# Substitutions in a nanobody designed against ribosomal protein uL29

Target, the bacterial large ribosomal subunit protein uL29: MKKSEVHKMSDAEMTEEVARLRKQLFELKCQAVTEKIENPRQLGNIKRDIARILTEQRQRQLQESK

Starting nanobody (VHH): QVQLQESGGGLVQPGGSLTLSCAASGYSFKPLISGWFRQAPGKENEGVAAITGDDGMATYADSVKGRFTISRDNAKDTVYLRMNSLKPEDTAIYYCASLIRDLRTGRLYNYWGQGTQVTVSS

The site is mostly helical. It combines basic target residues (R22, K23, K29, K47) with nonpolar ones (L25, F26, C30, A32, V33) and runs past target T34 into a loop containing K36, I37 and E38. Numbering is sequential along each chain and follows no antibody scheme. Residues belong to the binder unless assigned to the target.

In the starting design, CDR2 surrounds target K29 and reaches target K47, framework F37 and W112 cover target T34, and CDR3 lies along the loop. All structures, and all judgments of whether binding rises, falls or holds, are computed rather than measured. Each trial modifies the parent sequence, the best design up to that point.

## CDR2 and the target lysines

Trial 1 assesses the T52E variant, which is predicted to bind about as strongly as the parent sequence. T52 hydrogen-bonds to target K29, whereas E52 forms salt bridges with target K29 and K47. However, D54 loses its own bridge to target K47, which may offset the gain. The substitution is not kept.

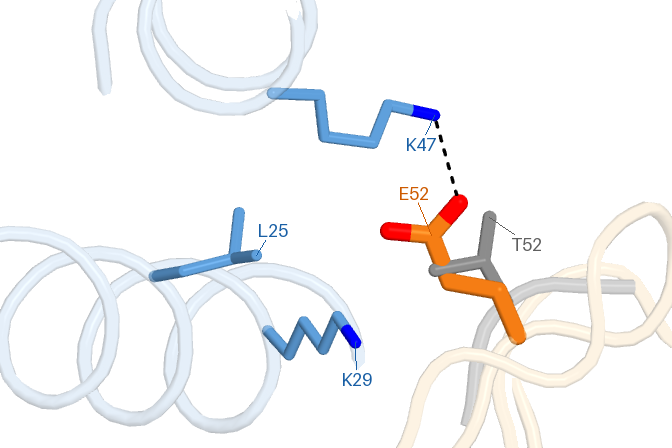
T52E beside target L25, K29 and K47, with the old side chain in gray, the new one in orange and target residues in blue. Throughout, dashed lines are the polar contacts of just the one model drawn; only those that persist from model to model count as bonds in the text.

With A50D+D54Q, in trial 2, the nanobody is predicted to bind more loosely. In the parent sequence, A50 rests against target K29 and D54 pairs with target K47. The variant cannot be placed reliably, so its contacts are unknown. Crowding a carboxylate into the space of a methyl group could be costly, as could removing the charge at 54.

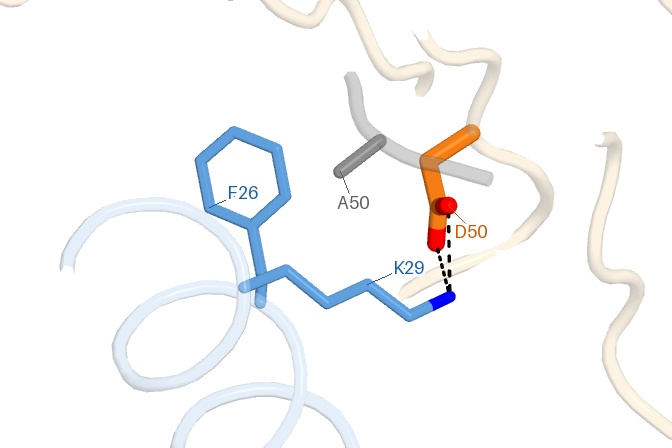
A50D with target F26 and K29.

For A50V+T52W+L99I, in trial 3, binding is expected to fall. A50 and T52 originally flank target K29, and L99 touches target I37. No dependable pose emerges for the variant. Valine and tryptophan may crowd the lysine, although their effects cannot be separated from that of L99I.

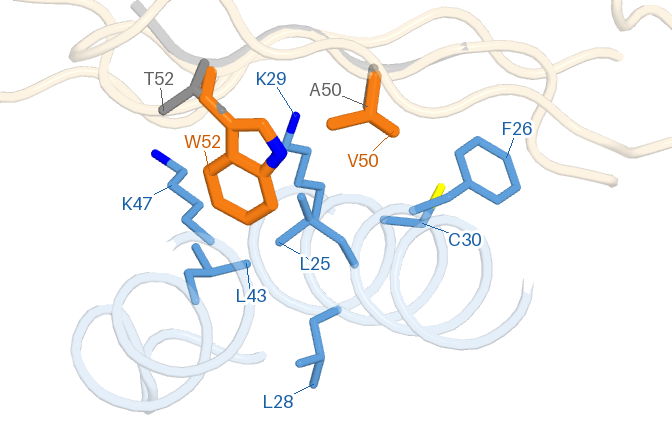
T52W and A50V overlaid on the parent pose, near target F26, K29, L43 and K47.

In trial 4, D55L+A97P lowers predicted binding. Leucine cannot reproduce the salt bridge from D55 to target K47. A97 only grazes target V33, but proline could distort the backbone at the base of CDR3. The modelled complex is too uncertain to distinguish these explanations.

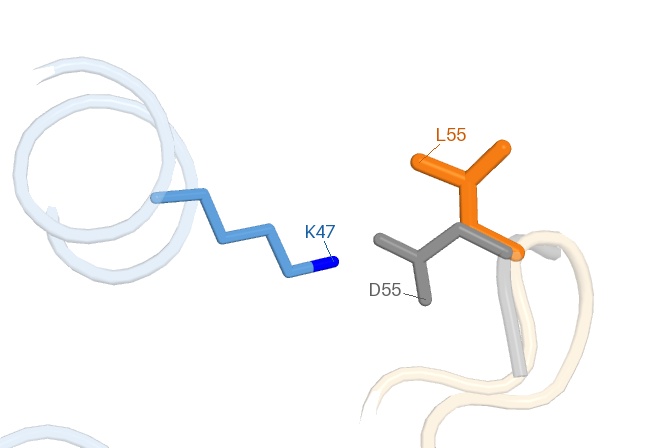
D55L overlaid on the parent pose, with target K47.

Should T52Y+N110R be made, as in trial 5, recognition of the target is predicted to deteriorate. T52 hydrogen-bonds to target K29, and N110 to the backbone of target A32 and V33. Such bonds depend on reach and orientation, which much larger side chains may fail to match, though the variant has no reliable pose to confirm this.

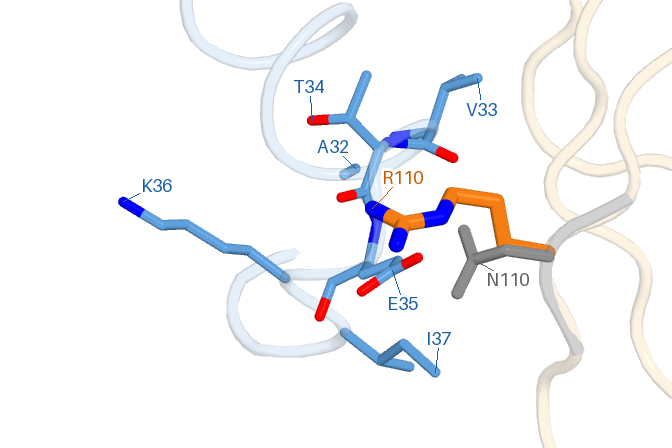
N110R overlaid on the parent pose, along target A32 to I37.

Trial 6 examines I33V+D55L, and this variant is predicted to bind less strongly than the parent sequence. Valine shortens a CDR1 side chain that lies against target K29 and V33, while leucine again removes an acidic partner of target K47. The new contacts are unresolved, and either loss could matter.

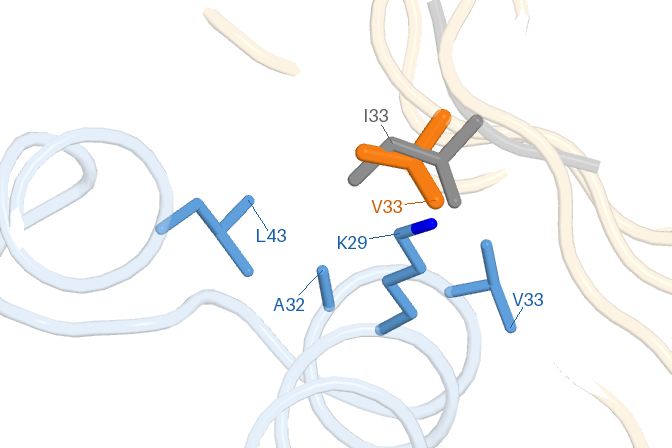
Binder substitution I33V with target K29, A32, V33 and L43.

As for A58D, in trial 7, modelled binding is much like that of the parent sequence. A58 makes only glancing contact with target K29, and D58 merely brushes target R22 and K29, while D55 gains some packing against target K47. An extra negative charge seems to add little when it forms no salt bridge. The starting design remains the parent sequence.

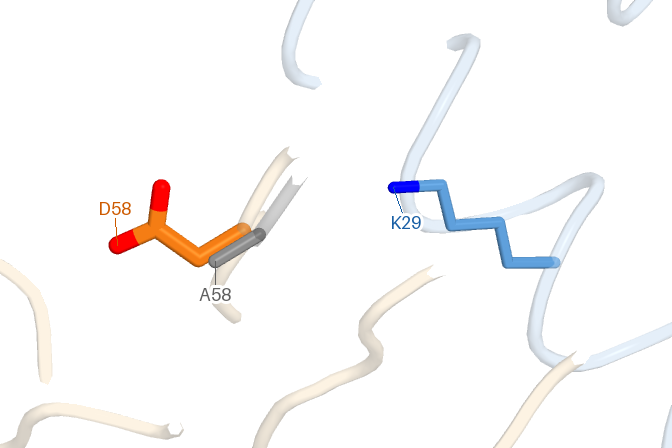
A58D with target K29.

## The helix face around target R22 and F26

For T52E+T59E, in trial 8, binding is expected to rise. T59 lies against target L25 and F26. E59 keeps that packing, extends it to target R22 and K29, and forms a salt bridge with the arginine. E52 behaves as in trial 1, replacing D54 as a partner of target K47.

Because T52E alone is neutral, the gain points to T59E, possibly in cooperation with E52. Glutamate plausibly suits this face because its methylene groups cover nonpolar surface while its carboxylate reaches a positive charge. Both substitutions enter the parent sequence.

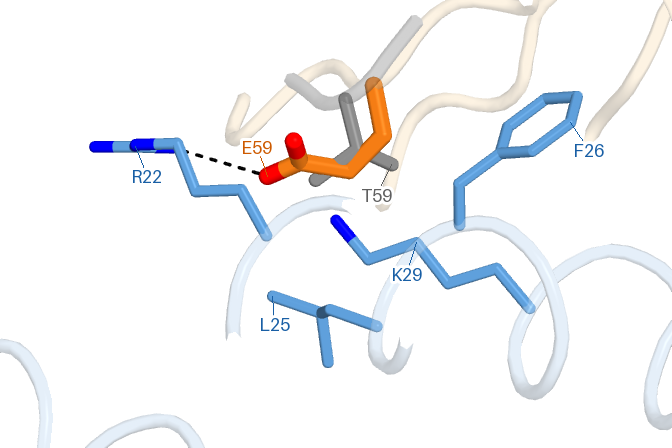
T59E with target R22, L25, F26 and K29.

In trial 9, E52W+E59M+L99W lowers predicted binding sharply. The glutamates that bridge to target R22, K29 and K47 become uncharged, and L99, here just touching target A32 and V33, becomes much bulkier. The variant has no trustworthy placement, but hydrophobic bulk appears a poor exchange for charge pairing.

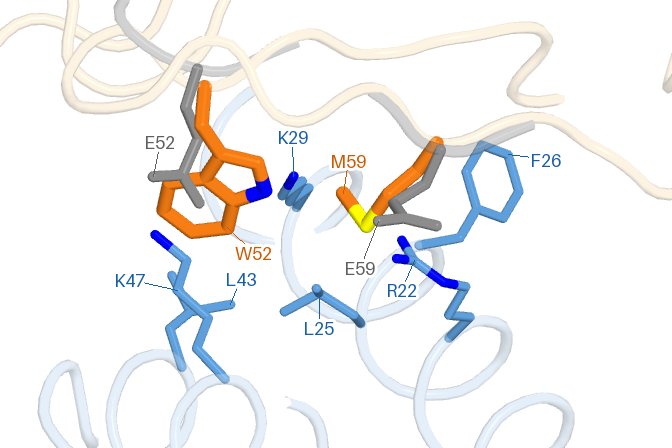
E59M and E52W overlaid on the parent pose, near target R22, F26, K29 and K47.

If D55S+E59H+N110L is introduced, as in trial 10, recognition is expected to deteriorate greatly. These substitutions remove acids paired with target K47 and R22, together with the amide that bonds to the backbone of target A32 and V33. No pose is well supported, perhaps because polar anchors disappear from both ends of the interface.

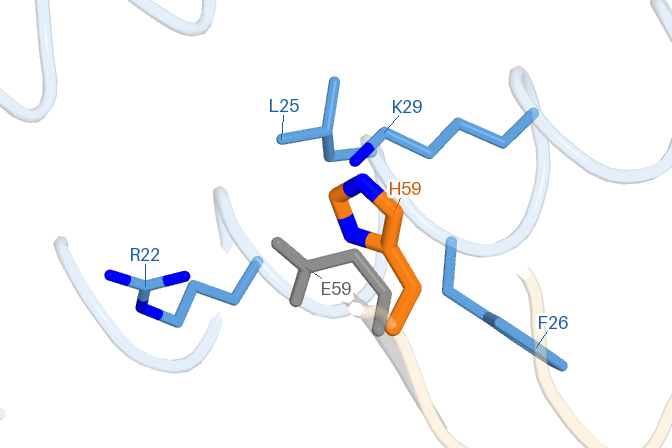
E59H overlaid on the parent pose, with target R22, L25, F26 and K29.

## The periphery and the CDR3 contacts

Trial 11 assesses P31I+G53L+R107E, which is predicted to bind more strongly than the parent sequence. None of these positions contacts the target consistently before or after substitution, so their contacts do not explain the result. Elsewhere, N110 gains a hydrogen bond to the backbone of target K36. Altered loop shape or a more negative charge near a basic target might contribute. All three substitutions are carried forward.

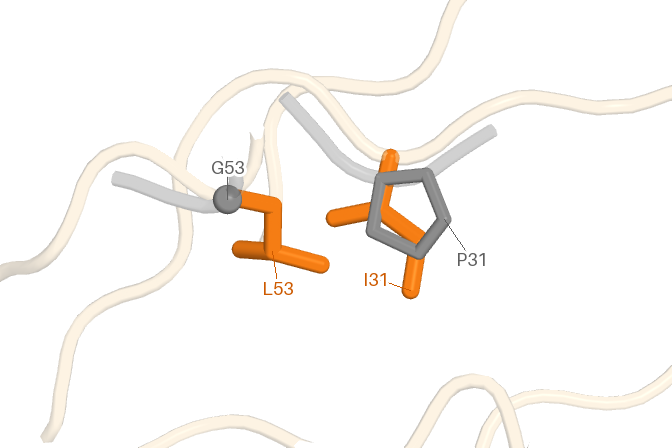
P31I and G53L, with no target residue near enough to be drawn.

With E59I+S98L+L99F, in trial 12, predicted binding is far looser. E59 now bridges to target R22 and K29, which isoleucine cannot do. S98 skims target V33 and L99 meets target I37, so enlarging both could also disturb CDR3. The variant's placement is uncertain, and the cause remains open.

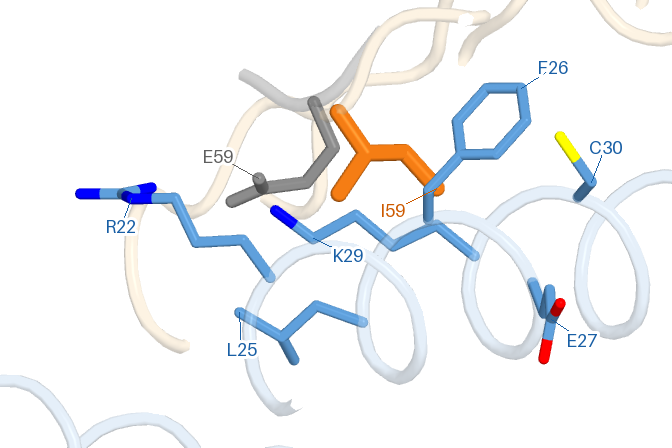
E59I overlaid on the parent pose, near target R22, L25, F26 and K29.

For N110F, in trial 13, the model expects binding to fall. N110 hydrogen-bonds to the backbone of target A32, V33 and K36. F110 lies along target V33 through K36, but its ring cannot make those bonds. This single substitution suggests that the exposed backbone is better served by a polar partner than by broader packing.

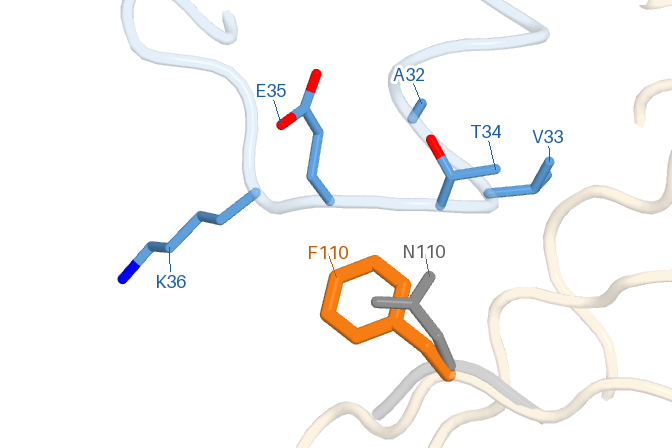
N110F along target A32 to K36.

## Target K29 and the loop at E38

In trial 14, M57D raises predicted binding. M57 touches target L25 and K47 and hydrogen-bonds through its backbone to target K29. D57 instead forms a salt bridge with target K29 while staying against target K47. Unlike the aspartate tried at 58, it is positioned to pair directly.

Contacts also shift elsewhere. R101 gains a salt bridge to target E38, and L32 and L108 settle against the same residue. E59 gives up its bridge to target K29, and N110 its bonds to target A32 and K36. The benefit may therefore reflect both the local charge pair and the rearrangement. D57 joins the parent sequence.

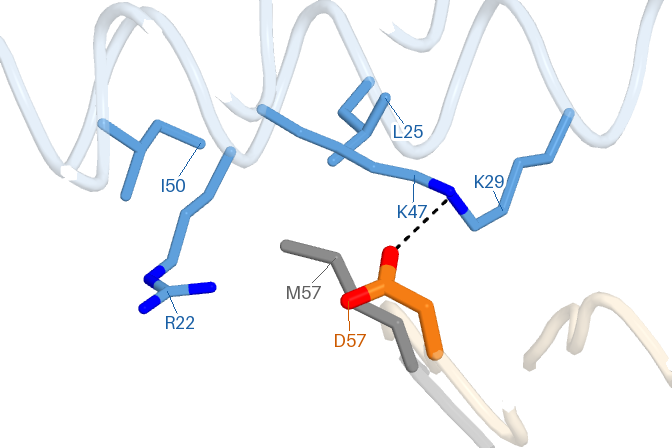
M57D with target R22, L25, K29, K47 and I50.

Should R101S+Y109W be made, as in trial 15, recognition is predicted to deteriorate severely. S101 loses the bridge to target E38 and finds no stable replacement, while residue 109 only grazes target K36 as either aromatic. L32 also leaves target E38, and L99 and N110 lose contacts with target V33 and T34, respectively. Gains elsewhere, including a bridge from D62 to target K23, do not compensate. Loss of the arginine is the likelier cause, although it is not tested alone.

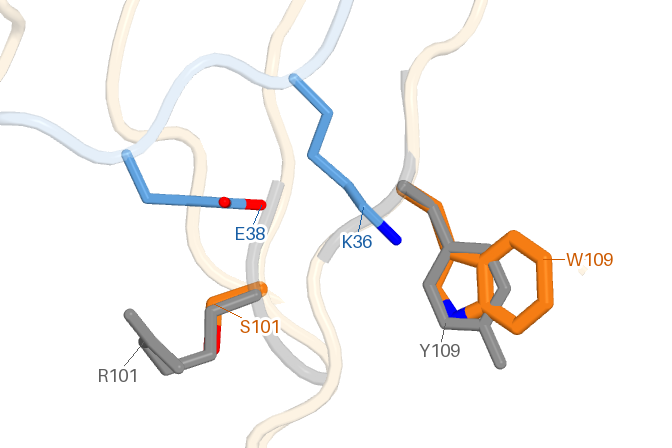
R101S and Y109W with target K36 and E38.

Trial 16 evaluates E52P+L108G, which is computed to bind far less strongly than the parent sequence. Proline removes the carboxylate paired with target K29 and K47, and glycine removes the side chain resting on target E38. Both could also change loop conformation, but the variant yields no credible pose to inspect.

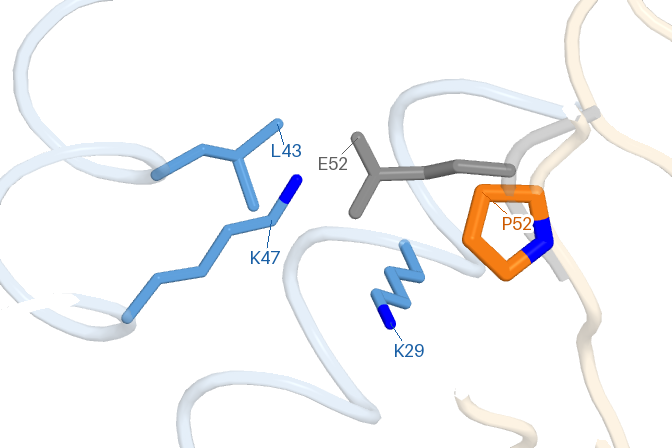
E52P with target K29, L43 and K47.

## Packing near target F26 and V33

As for E59F+A97L, in trial 17, the nanobody is predicted to bind much more loosely. Phenylalanine could in principle cover target L25 and F26 as E59 does, but it cannot form the salt bridge to target R22. Leucine adds bulk where A97 scarcely reaches target V33. The new contacts are undetermined, and either change may be responsible.

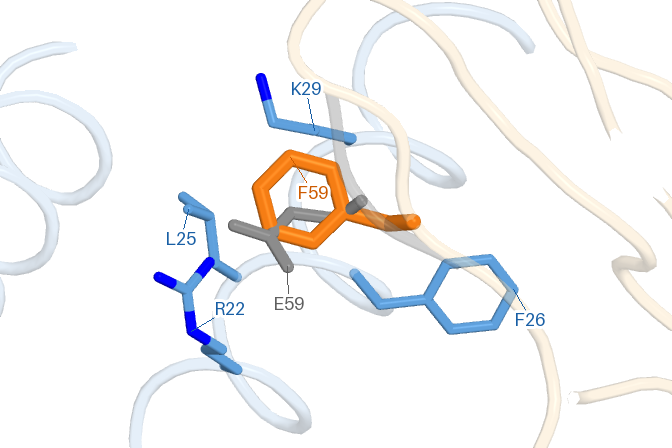
E59F overlaid on no other structure, with target R22, L25, F26 and K29.

In trial 18, L99F lowers predicted binding greatly. L99 fits against target A32, V33 and K36, whereas F99 retains only target A32. N110 regains a backbone bond to that alanine, but L32, R101 and L108 all lose target E38. The larger, rigid ring probably prevents CDR3 from seating against the target loop, and leucine is retained.

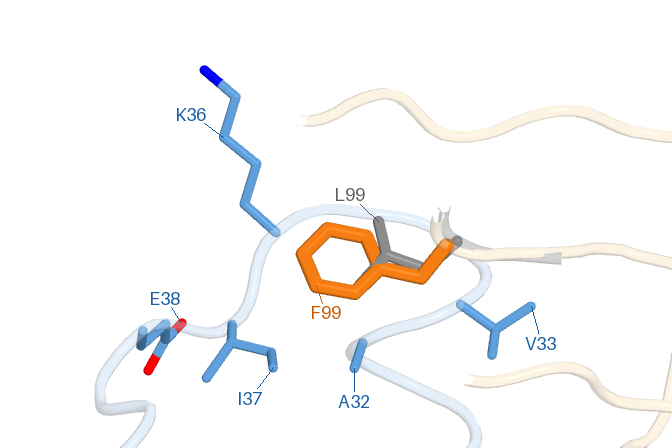
L99F with target A32, V33, K36, I37 and E38.

## The complete interface

The best design comes from trial 14 and carries P31I+T52E+G53L+M57D+T59E+R107E. It is predicted to bind far better than the starting nanobody, with moderate confidence in the modelled interface.

Final sequence: QVQLQESGGGLVQPGGSLTLSCAASGYSFKILISGWFRQAPGKENEGVAAIELDDGDAEYADSVKGRFTISRDNAKDTVYLRMNSLKPEDTAIYYCASLIRDLRTGELYNYWGQGTQVTVSS

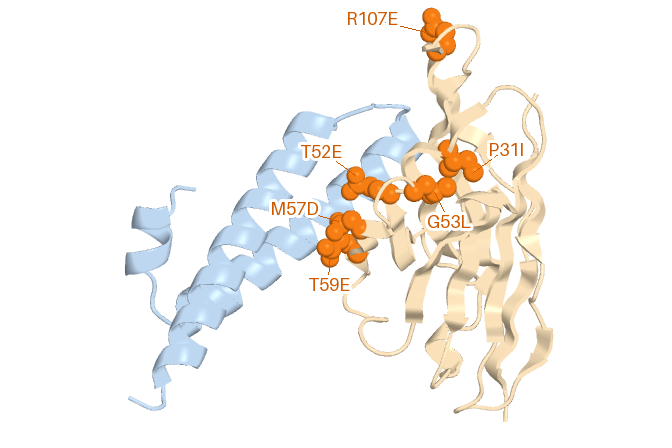
The final complex, with the target in pale blue, the binder in pale orange and side chains that differ from the start as orange spheres.

The predictions favor an acidic CDR2 whose charges have direct partners: E52, D55 and D57 around target K29 and K47, and E59 reaching across target L25 and F26 to R22. At the target loop they favor a basic residue at 101 opposite target E38, leucine at 99, and a compact hydrogen-bonding side chain such as asparagine at 110. Nonpolar I33, F37 and W112 cover the patch around target V33 and T34, and small A50 and A61 sit against the helix, although none of these is tested alone. I31, L53 and E107 are favored as a group, without steady contacts of their own.

The predictions disfavor phenylalanine at 99 or 110. With less certainty, because the substitutions come in combinations, they also argue against aromatics at 52, proline at 52 or 97, and exchanging salt-bridging residues for uncharged ones.